The starting design is a 114-residue nanobody (VHH) modelled against a mostly helical face of a copper chaperone from Maribacter. The target sequence may represent one domain of that protein.

Target: MKTTFEVQQAISPLDEKVILERFQFGMNIWNASVNPENRLISFEYLNRNVLETVRRELGEMGYHVINNTHELDKNRKP

Starting binder: QVQLVESGGGLVQVGGSLRLSCVVSGSISSTNVMGWYRQAPGKRREMVADIDSDGDTDYAGSVKGRFTISRDNAKKTSYLQMNNVKPEDTGVYYCRLKSRGQYWGQGTQVTVSS

Folding the sequences together gives this model.
Amino acid sequence: MKTTFEVQQAISPLDEKVILERFQFGMNIWNASVNPENRLISFEYLNRNVLETVRRELGEMGYHVINNTHELDKNRKP
Amino acid sequence: QVQLVESGGGLVQVGGSLRLSCVVSGSISSTNVMGWYRQAPGKRREMVADIDSDGDTDYAGSVKGRFTISRDNAKKTSYLQMNNVKPEDTGVYYCRLKSRGQYWGQGTQVTVSS
């Protein structure tokens, strides 16, 4: 499953490395990416309970999730 | 416990130079961003310059070519060299550290006078 969080705070371009390093430690997510220009953080997960853990950790880092745009189980083109 | 202490603020003439320093005490992650933000009265705090632990930098457009950020990793210190200062540079300058958390200094006043 894939989701994209939008955060209220600006993401400095250099802060991307700090965010991604945190997501490699014990978060049970993968393929994480940050789009600082649009204040977006995306990742893949297996269990929905991980979403609240990630949301809380972003809040502790100073990023408050204001929107959750989930990807469909499959992103198909015709 | 992470603490940030700024120094070097004060009064500077238009076109002059000033150097700000920020010393970080406490344990910080090896991947971090040090930076400087500023706030003029009645305005929002804005980014001035950032530097990461690899030495990559980012600047606000209004200070590019005039200000230079640098860091000394061994001393856990960041520096902001302010050259050719303008009246719009007046404000409180806050040292910032982005580690796992985000930390701020108490601020140092910079006043640009003619």

Residues are numbered sequentially along each chain, not by an antibody scheme. All structures and all effects of sequence changes are computed predictions, not measurements.

In the binder's CDR1, T31 lies against target K17, V18 and E21, and V33 against target L14. In CDR2, D52, D54 and D56 form salt bridges with target K17, while D50 hydrogen bonds to target S12. CDR3 brings positive charge: R96 pairs with target D15, R100 pairs with target E57 and E60, and K98 reaches the backbone of target M61. Each replacement is made in the best binder so far, called the baseline, and compared with it.

## Design 1: position 101

The first replacement is G to V at position 101, in CDR3, where glycine only grazes target E60. Predicted binding is improved, and this design becomes the baseline. Valine makes the same marginal contact, so the gain may come from restricting a flexible backbone.

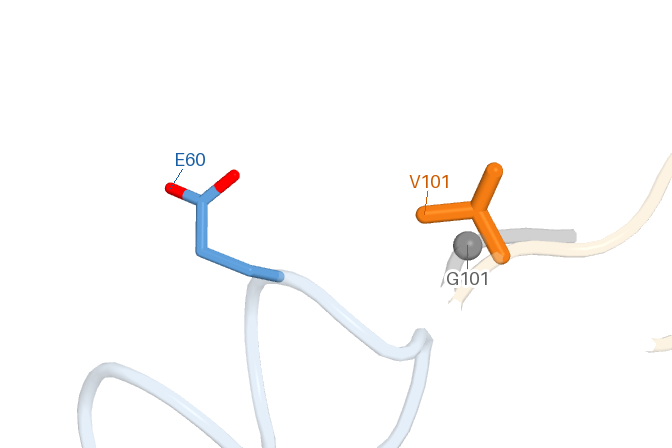
G to V at position 101 near target E60, with the old residue in gray, the new one in orange and the target in blue. Here and below, any dashes link polar atoms that lie close in one sampled model; the description keeps to bonds found in a majority of the models.

## Design 2: position 99

Binder S99, also in CDR3, has little contact with target V18. With S to M at position 99, the design is predicted to bind more tightly, and M99 joins V101 in the baseline. Methionine still only brushes V18. A nonpolar side chain may suit this neighborhood, but the contacts do not explain the gain.

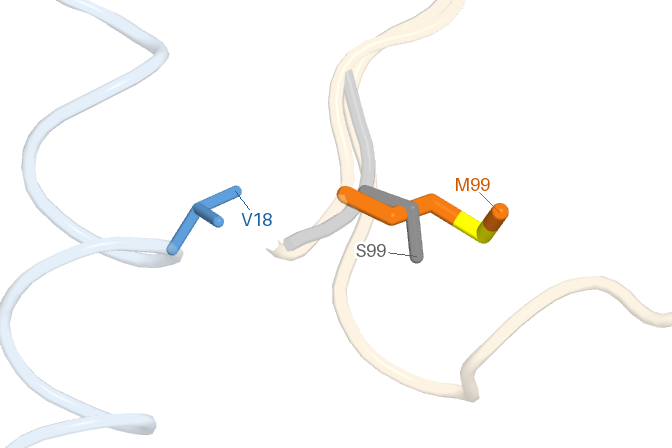
S to M at position 99, beside target V18.

## Design 3: position 32

N to F at position 32 puts an aromatic ring in CDR1, where asparagine skims target V18. The result is a predicted loss, so N32 stays. The ring adds no substantial contact. Elsewhere, target S12 loses a hydrogen bond to binder Y37, the framework residue that partners it in the current baseline, and regains one to binder D50. This exchange suggests a shift in how the binder sits.

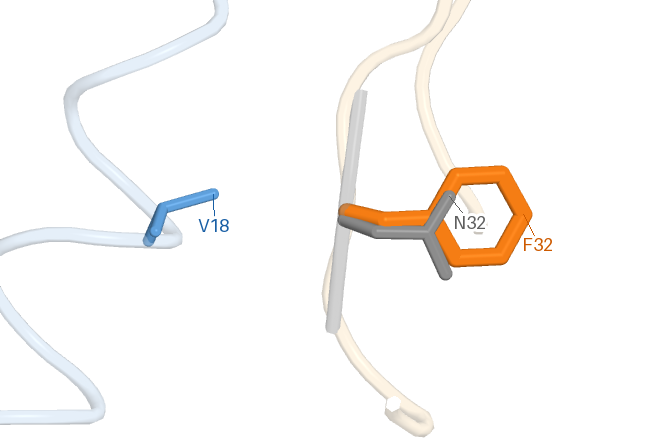
N to F at position 32, beside target V18.

## Design 4: position 100

Binder R100 forms salt bridges with target E57 and E60 and rests against E60, but it also lies near the positively charged target R22. R to I at position 100 is predicted to weaken binding greatly and is not kept. No reliable bound arrangement emerges. Losing the attraction to the glutamates probably costs more than escaping R22 saves.

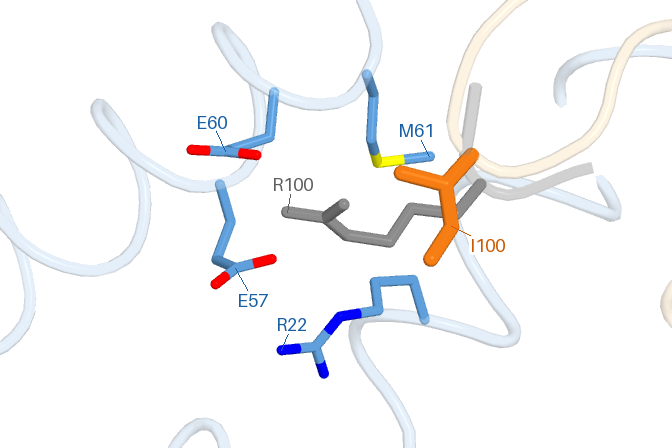
R to I at position 100, with target R22, E57, E60 and M61.

## Design 5: position 96

R to H at position 96 changes the CDR3 residue that forms a salt bridge with target D15. Predicted binding is sharply reduced, and the baseline stands. The variant cannot be placed with confidence. Histidine is shorter than arginine and mostly uncharged at neutral pH, so it is unlikely to preserve the pairing.

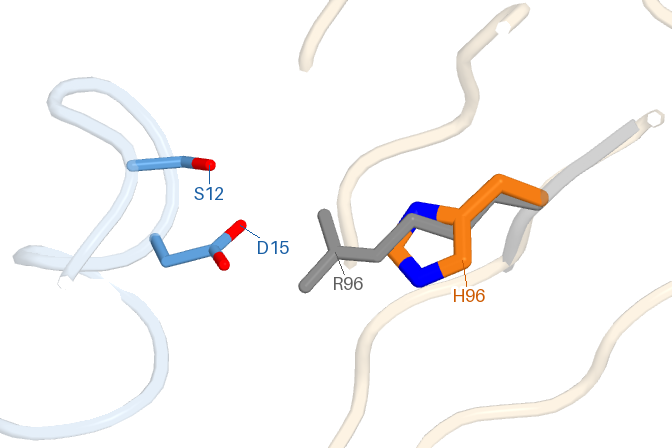
R to H at position 96, overlaid on the baseline pose, with target S12 and D15.

## Design 6: position 50

In the baseline, binder D50 rests against target L14. D to Y at position 50 brings a large predicted loss and is discarded. The binder's placement becomes uncertain. Although a ring could in principle pack well against leucine, there may be too little room for one here.

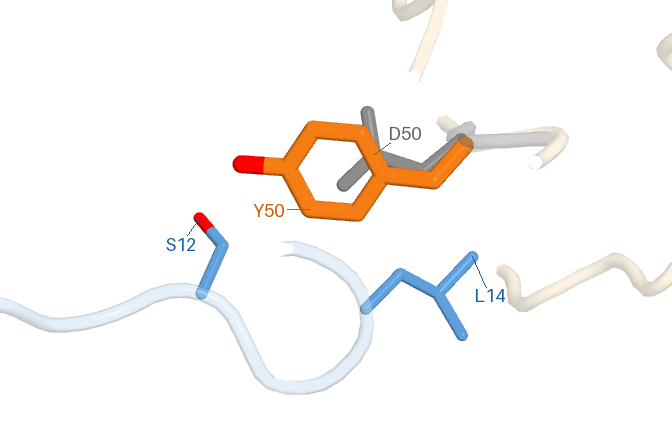
D to Y at position 50, overlaid on the baseline pose, with target S12 and L14.

## Design 7: position 32

N to M at position 32 puts a flexible, nonpolar side chain where asparagine lightly touches target V18. This design is predicted to bind more weakly, and N32 remains. Methionine scarcely reaches V18, and the hydrogen bond from binder Y37 to target S12 disappears, as with phenylalanine. The effect may be indirect, through the shape of CDR1.

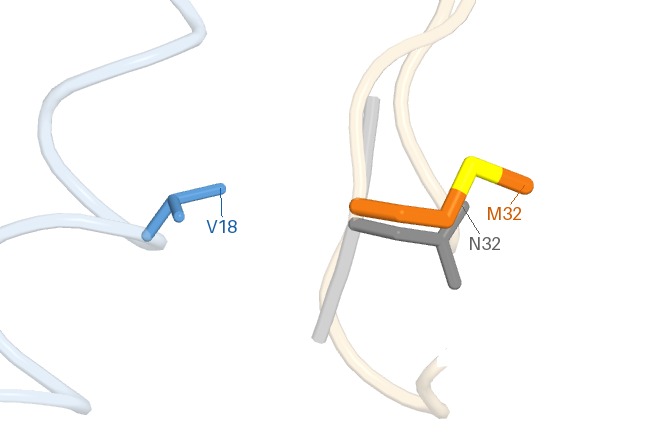
N to M at position 32, beside target V18.

## Design 8: position 100

R to E at position 100 reverses the charge of the residue paired with target E57 and E60, near target R22. Predicted binding is greatly reduced, so arginine is retained. There is no dependable pose to inspect. Glutamate might attract R22, but repulsion from the target's glutamates and loss of the salt bridges probably dominate.

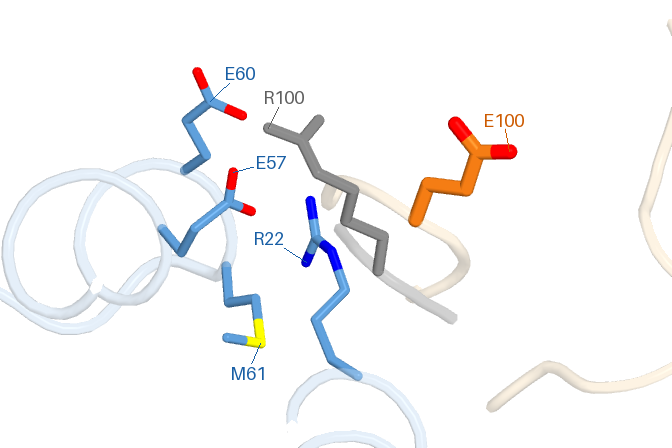
R to E at position 100, with target R22, E57, E60 and M61.

## Design 9: position 30

Binder S30, in CDR1, makes glancing contact with target E21. S to I at position 30 is predicted to weaken binding and is set aside. Isoleucine finds no consistent partner on the target. Its branched bulk may disturb the loop, though the contacts give no clear cause.

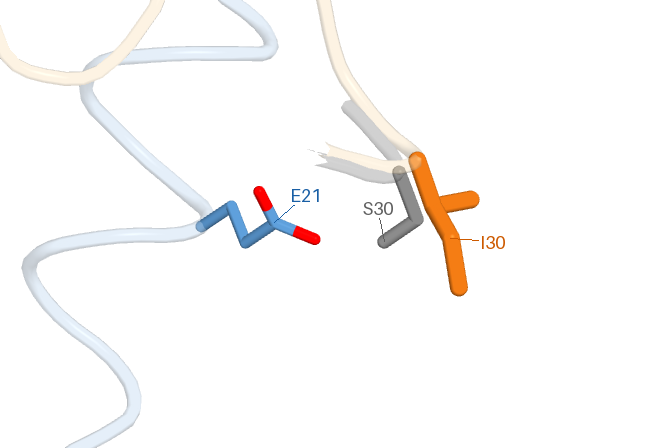
S to I at position 30, with target E21.

## Design 10: position 52

D to S at position 52 removes a CDR2 carboxylate that lies against target L14 and forms a salt bridge with target K17. The outcome is a predicted gain, and S52 enters the baseline alongside M99 and V101. Serine packs against K17, and binder D56 now does so too. With binder D54 and D56 already supplying negative charge, a small neutral residue may ease crowding and repulsion around the lysine.

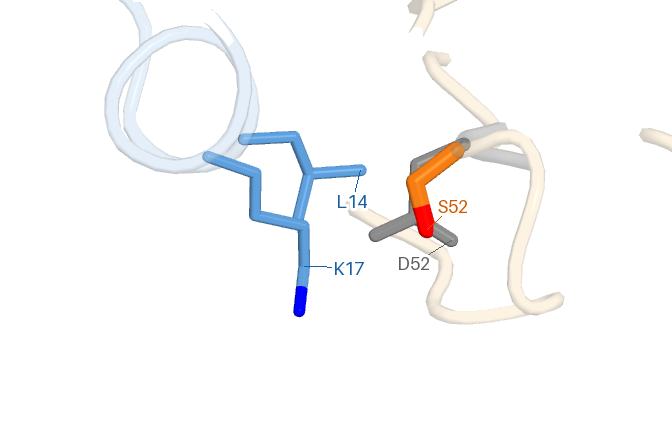
D to S at position 52, with target L14 and K17.

## Design 11: position 31

Binder T31 nestles against target K17, V18 and E21 and hydrogen bonds to E21. With T to L at position 31, the design is predicted to bind much more weakly, and threonine stays. Leucine touches the same residues but loses the hydrogen bond. Binder S52 and D56 also stop packing against K17, and target S12 trades binder Y37 for D50. Both the missing hydroxyl and the added bulk may contribute.

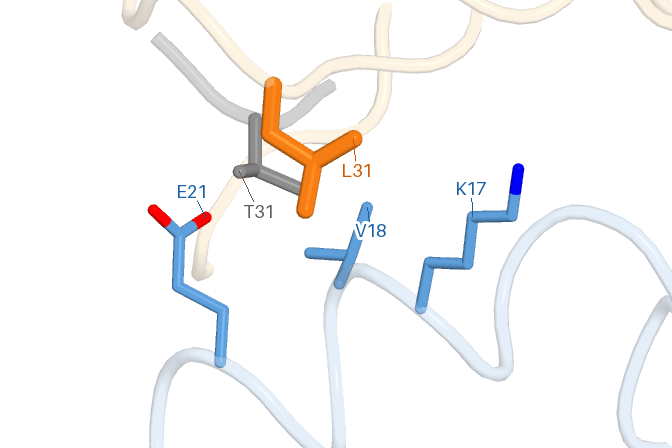
T to L at position 31, with target K17, V18 and E21.

## Design 12: position 96

R to Y at position 96 substitutes an aromatic residue for the salt-bridge partner of target D15. A large predicted loss follows, leaving the baseline as it is. The variant has no convincing placement. Tyrosine, like histidine, can form hydrogen bonds, but that seems insufficient without arginine's charge and flexible reach.

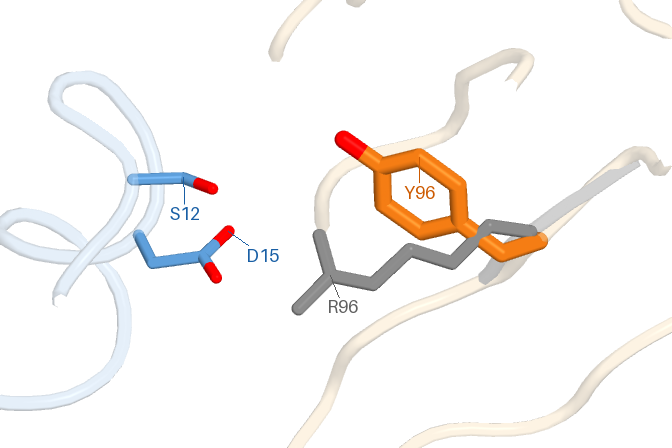
R to Y at position 96, overlaid on the baseline pose, with target S12 and D15.

## Design 13: position 51

Binder I51, in CDR2, has only marginal contact with target L14. After I to R at position 51, predicted binding is essentially unchanged, and I51 is retained. Arginine is similarly peripheral, while binder D50 now lies near the like-charged target D15. The side chain at 51 probably contributes little to the interface.

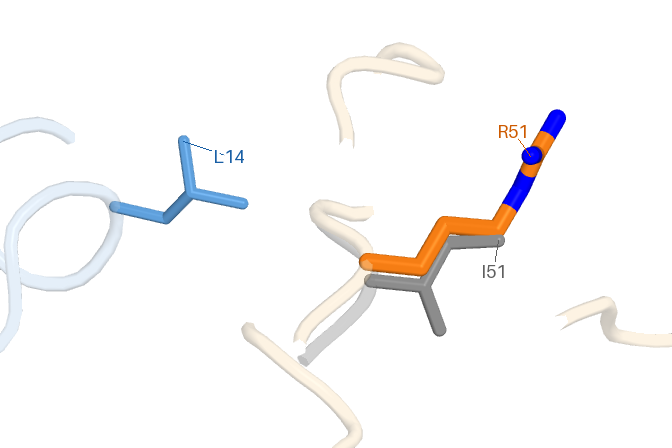
I to R at position 51, beside target L14.

## Design 14: position 100

R to E at position 100 is now made in the baseline containing S52, where arginine still pairs with target E57 and E60. It is again predicted to weaken binding severely and is not adopted. The bound arrangement is uncertain, and the change in CDR2 apparently cannot offset a charge mismatch in CDR3.

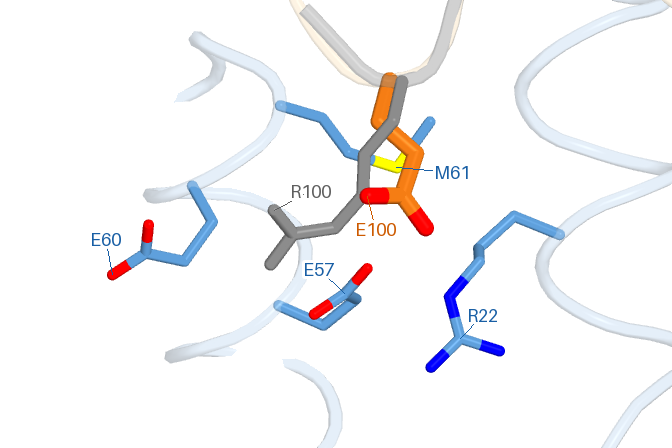
R to E at position 100, overlaid on the baseline pose, with target R22, E57, E60 and M61.

## Design 15: position 57

T to M at position 57 lengthens a CDR2 side chain that just brushes target L14. Predicted binding is about the same, so the baseline keeps threonine. Methionine also only brushes L14, suggesting that extra length here supplies no useful packing.

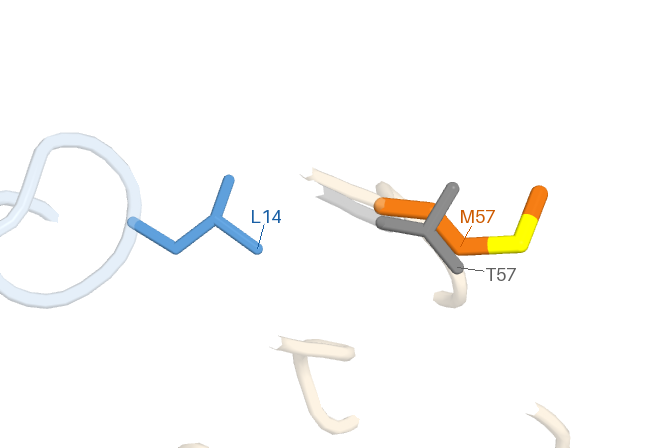
T to M at position 57, beside target L14.

## Design 16: position 30

S to A at position 30 removes the hydroxyl from a residue that grazes target E21. There is no clear predicted gain or loss, and S30 stays. Alanine, like isoleucine, has no lasting target contact. The comparison suggests that isoleucine's penalty comes from its bulk or shape more than from the missing hydroxyl.

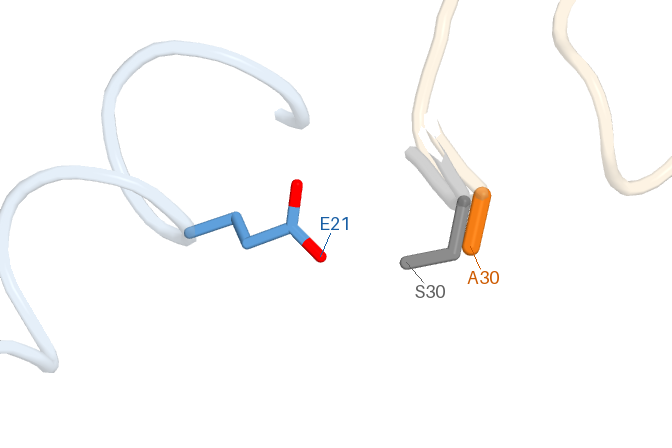
S to A at position 30, with target E21.

## Design 17: position 52

Binder S52 lies against target K17, and S to H at position 52 introduces a ring at that contact. The design is predicted to bind far more weakly, so serine remains. No trustworthy pose is found. Since aspartate is accommodated and serine is favored, histidine may be too large for the space.

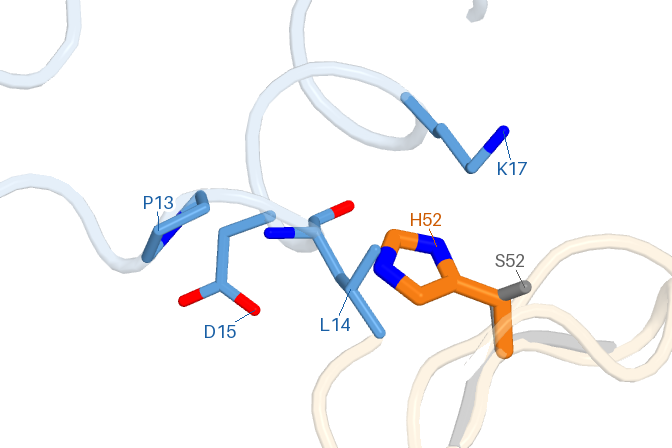
S to H at position 52, overlaid on the baseline pose, with target P13, L14, D15 and K17.

## Design 18: position 32

N to T at position 32 keeps a polar side chain where asparagine skims target V18. Predicted binding is reduced, and the replacement is dropped. Contact with V18 stays minimal, and binder Y37 again loses its hydrogen bond to target S12. Aromatic, flexible and small polar replacements all share this result, which suggests a specific role for asparagine in shaping the loop.

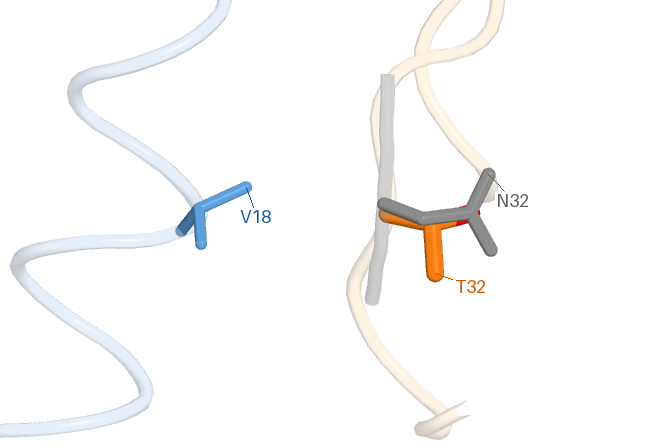
N to T at position 32, beside target V18.

## Design 19: position 100

R to D at position 100 places a short acidic side chain where arginine bridges to target E57 and E60. The predicted loss is large, and R100 is kept. As with isoleucine and glutamate, the binder cannot be positioned reliably. The simplest reading is that this acidic patch calls for a positive partner.

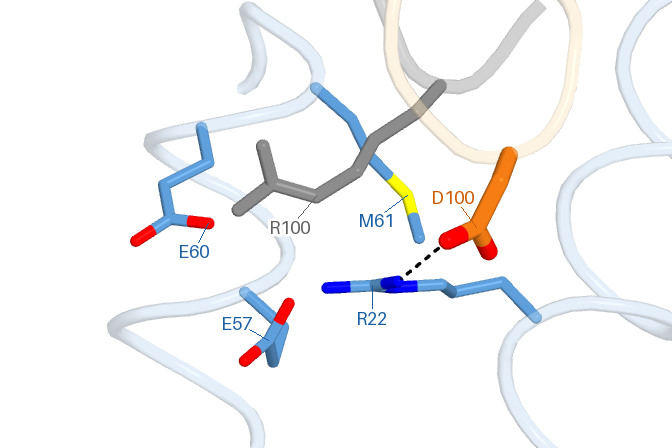
R to D at position 100, with target R22, E57, E60 and M61.

## The resulting binder

The best design overall is design 10, which combines D to S at position 52, S to M at position 99 and G to V at position 101. Its predicted binding is much improved over the start, and its interface is modelled with moderate confidence.

Final binder: QVQLVESGGGLVQVGGSLRLSCVVSGSISSTNVMGWYRQAPGKRREMVADISSDGDTDYAGSVKGRFTISRDNAKKTSYLQMNNVKPEDTGVYYCRLKMRVQYWGQGTQVTVSS

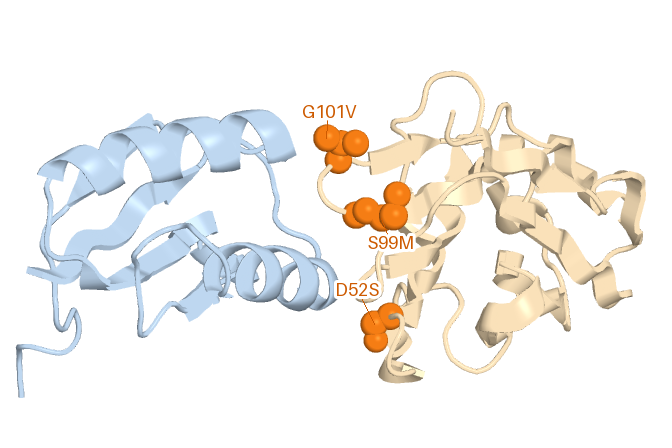
The whole final complex, with the target in pale blue, the binder in pale orange and the changed side chains S52, M99 and V101 as orange spheres.

Against this target, the predictions favor long, positive side chains in CDR3: R96 for target D15, and R100 for target E57 and E60. Every replacement tried at either position brings a large predicted loss. Around target K17, the favored arrangement is a small, neutral residue at binder position 52 beside the acidic D54 and D56. Binder position 31 is best served by threonine, which is compact and can hydrogen bond to target E21.

The rest of the modelled interface has binder V33, D50 and D58 against target L14, binder Y37 bonded to target S12, and binder K98 meeting target D15, M61 and Y63. Of these binder residues only D50 is varied, so the roles of the others, like those of D54 and D56, rest on the structure alone.

At the margins of the interface, the predictions favor binder M99, V101 and N32 despite their scant contact, prefer a small residue at position 30, and are indifferent to the replacements tried at 51 and 57. They argue against removing or reversing the charge at binder positions 96 and 100, and against adding bulk at 30, 31, 50 or 52.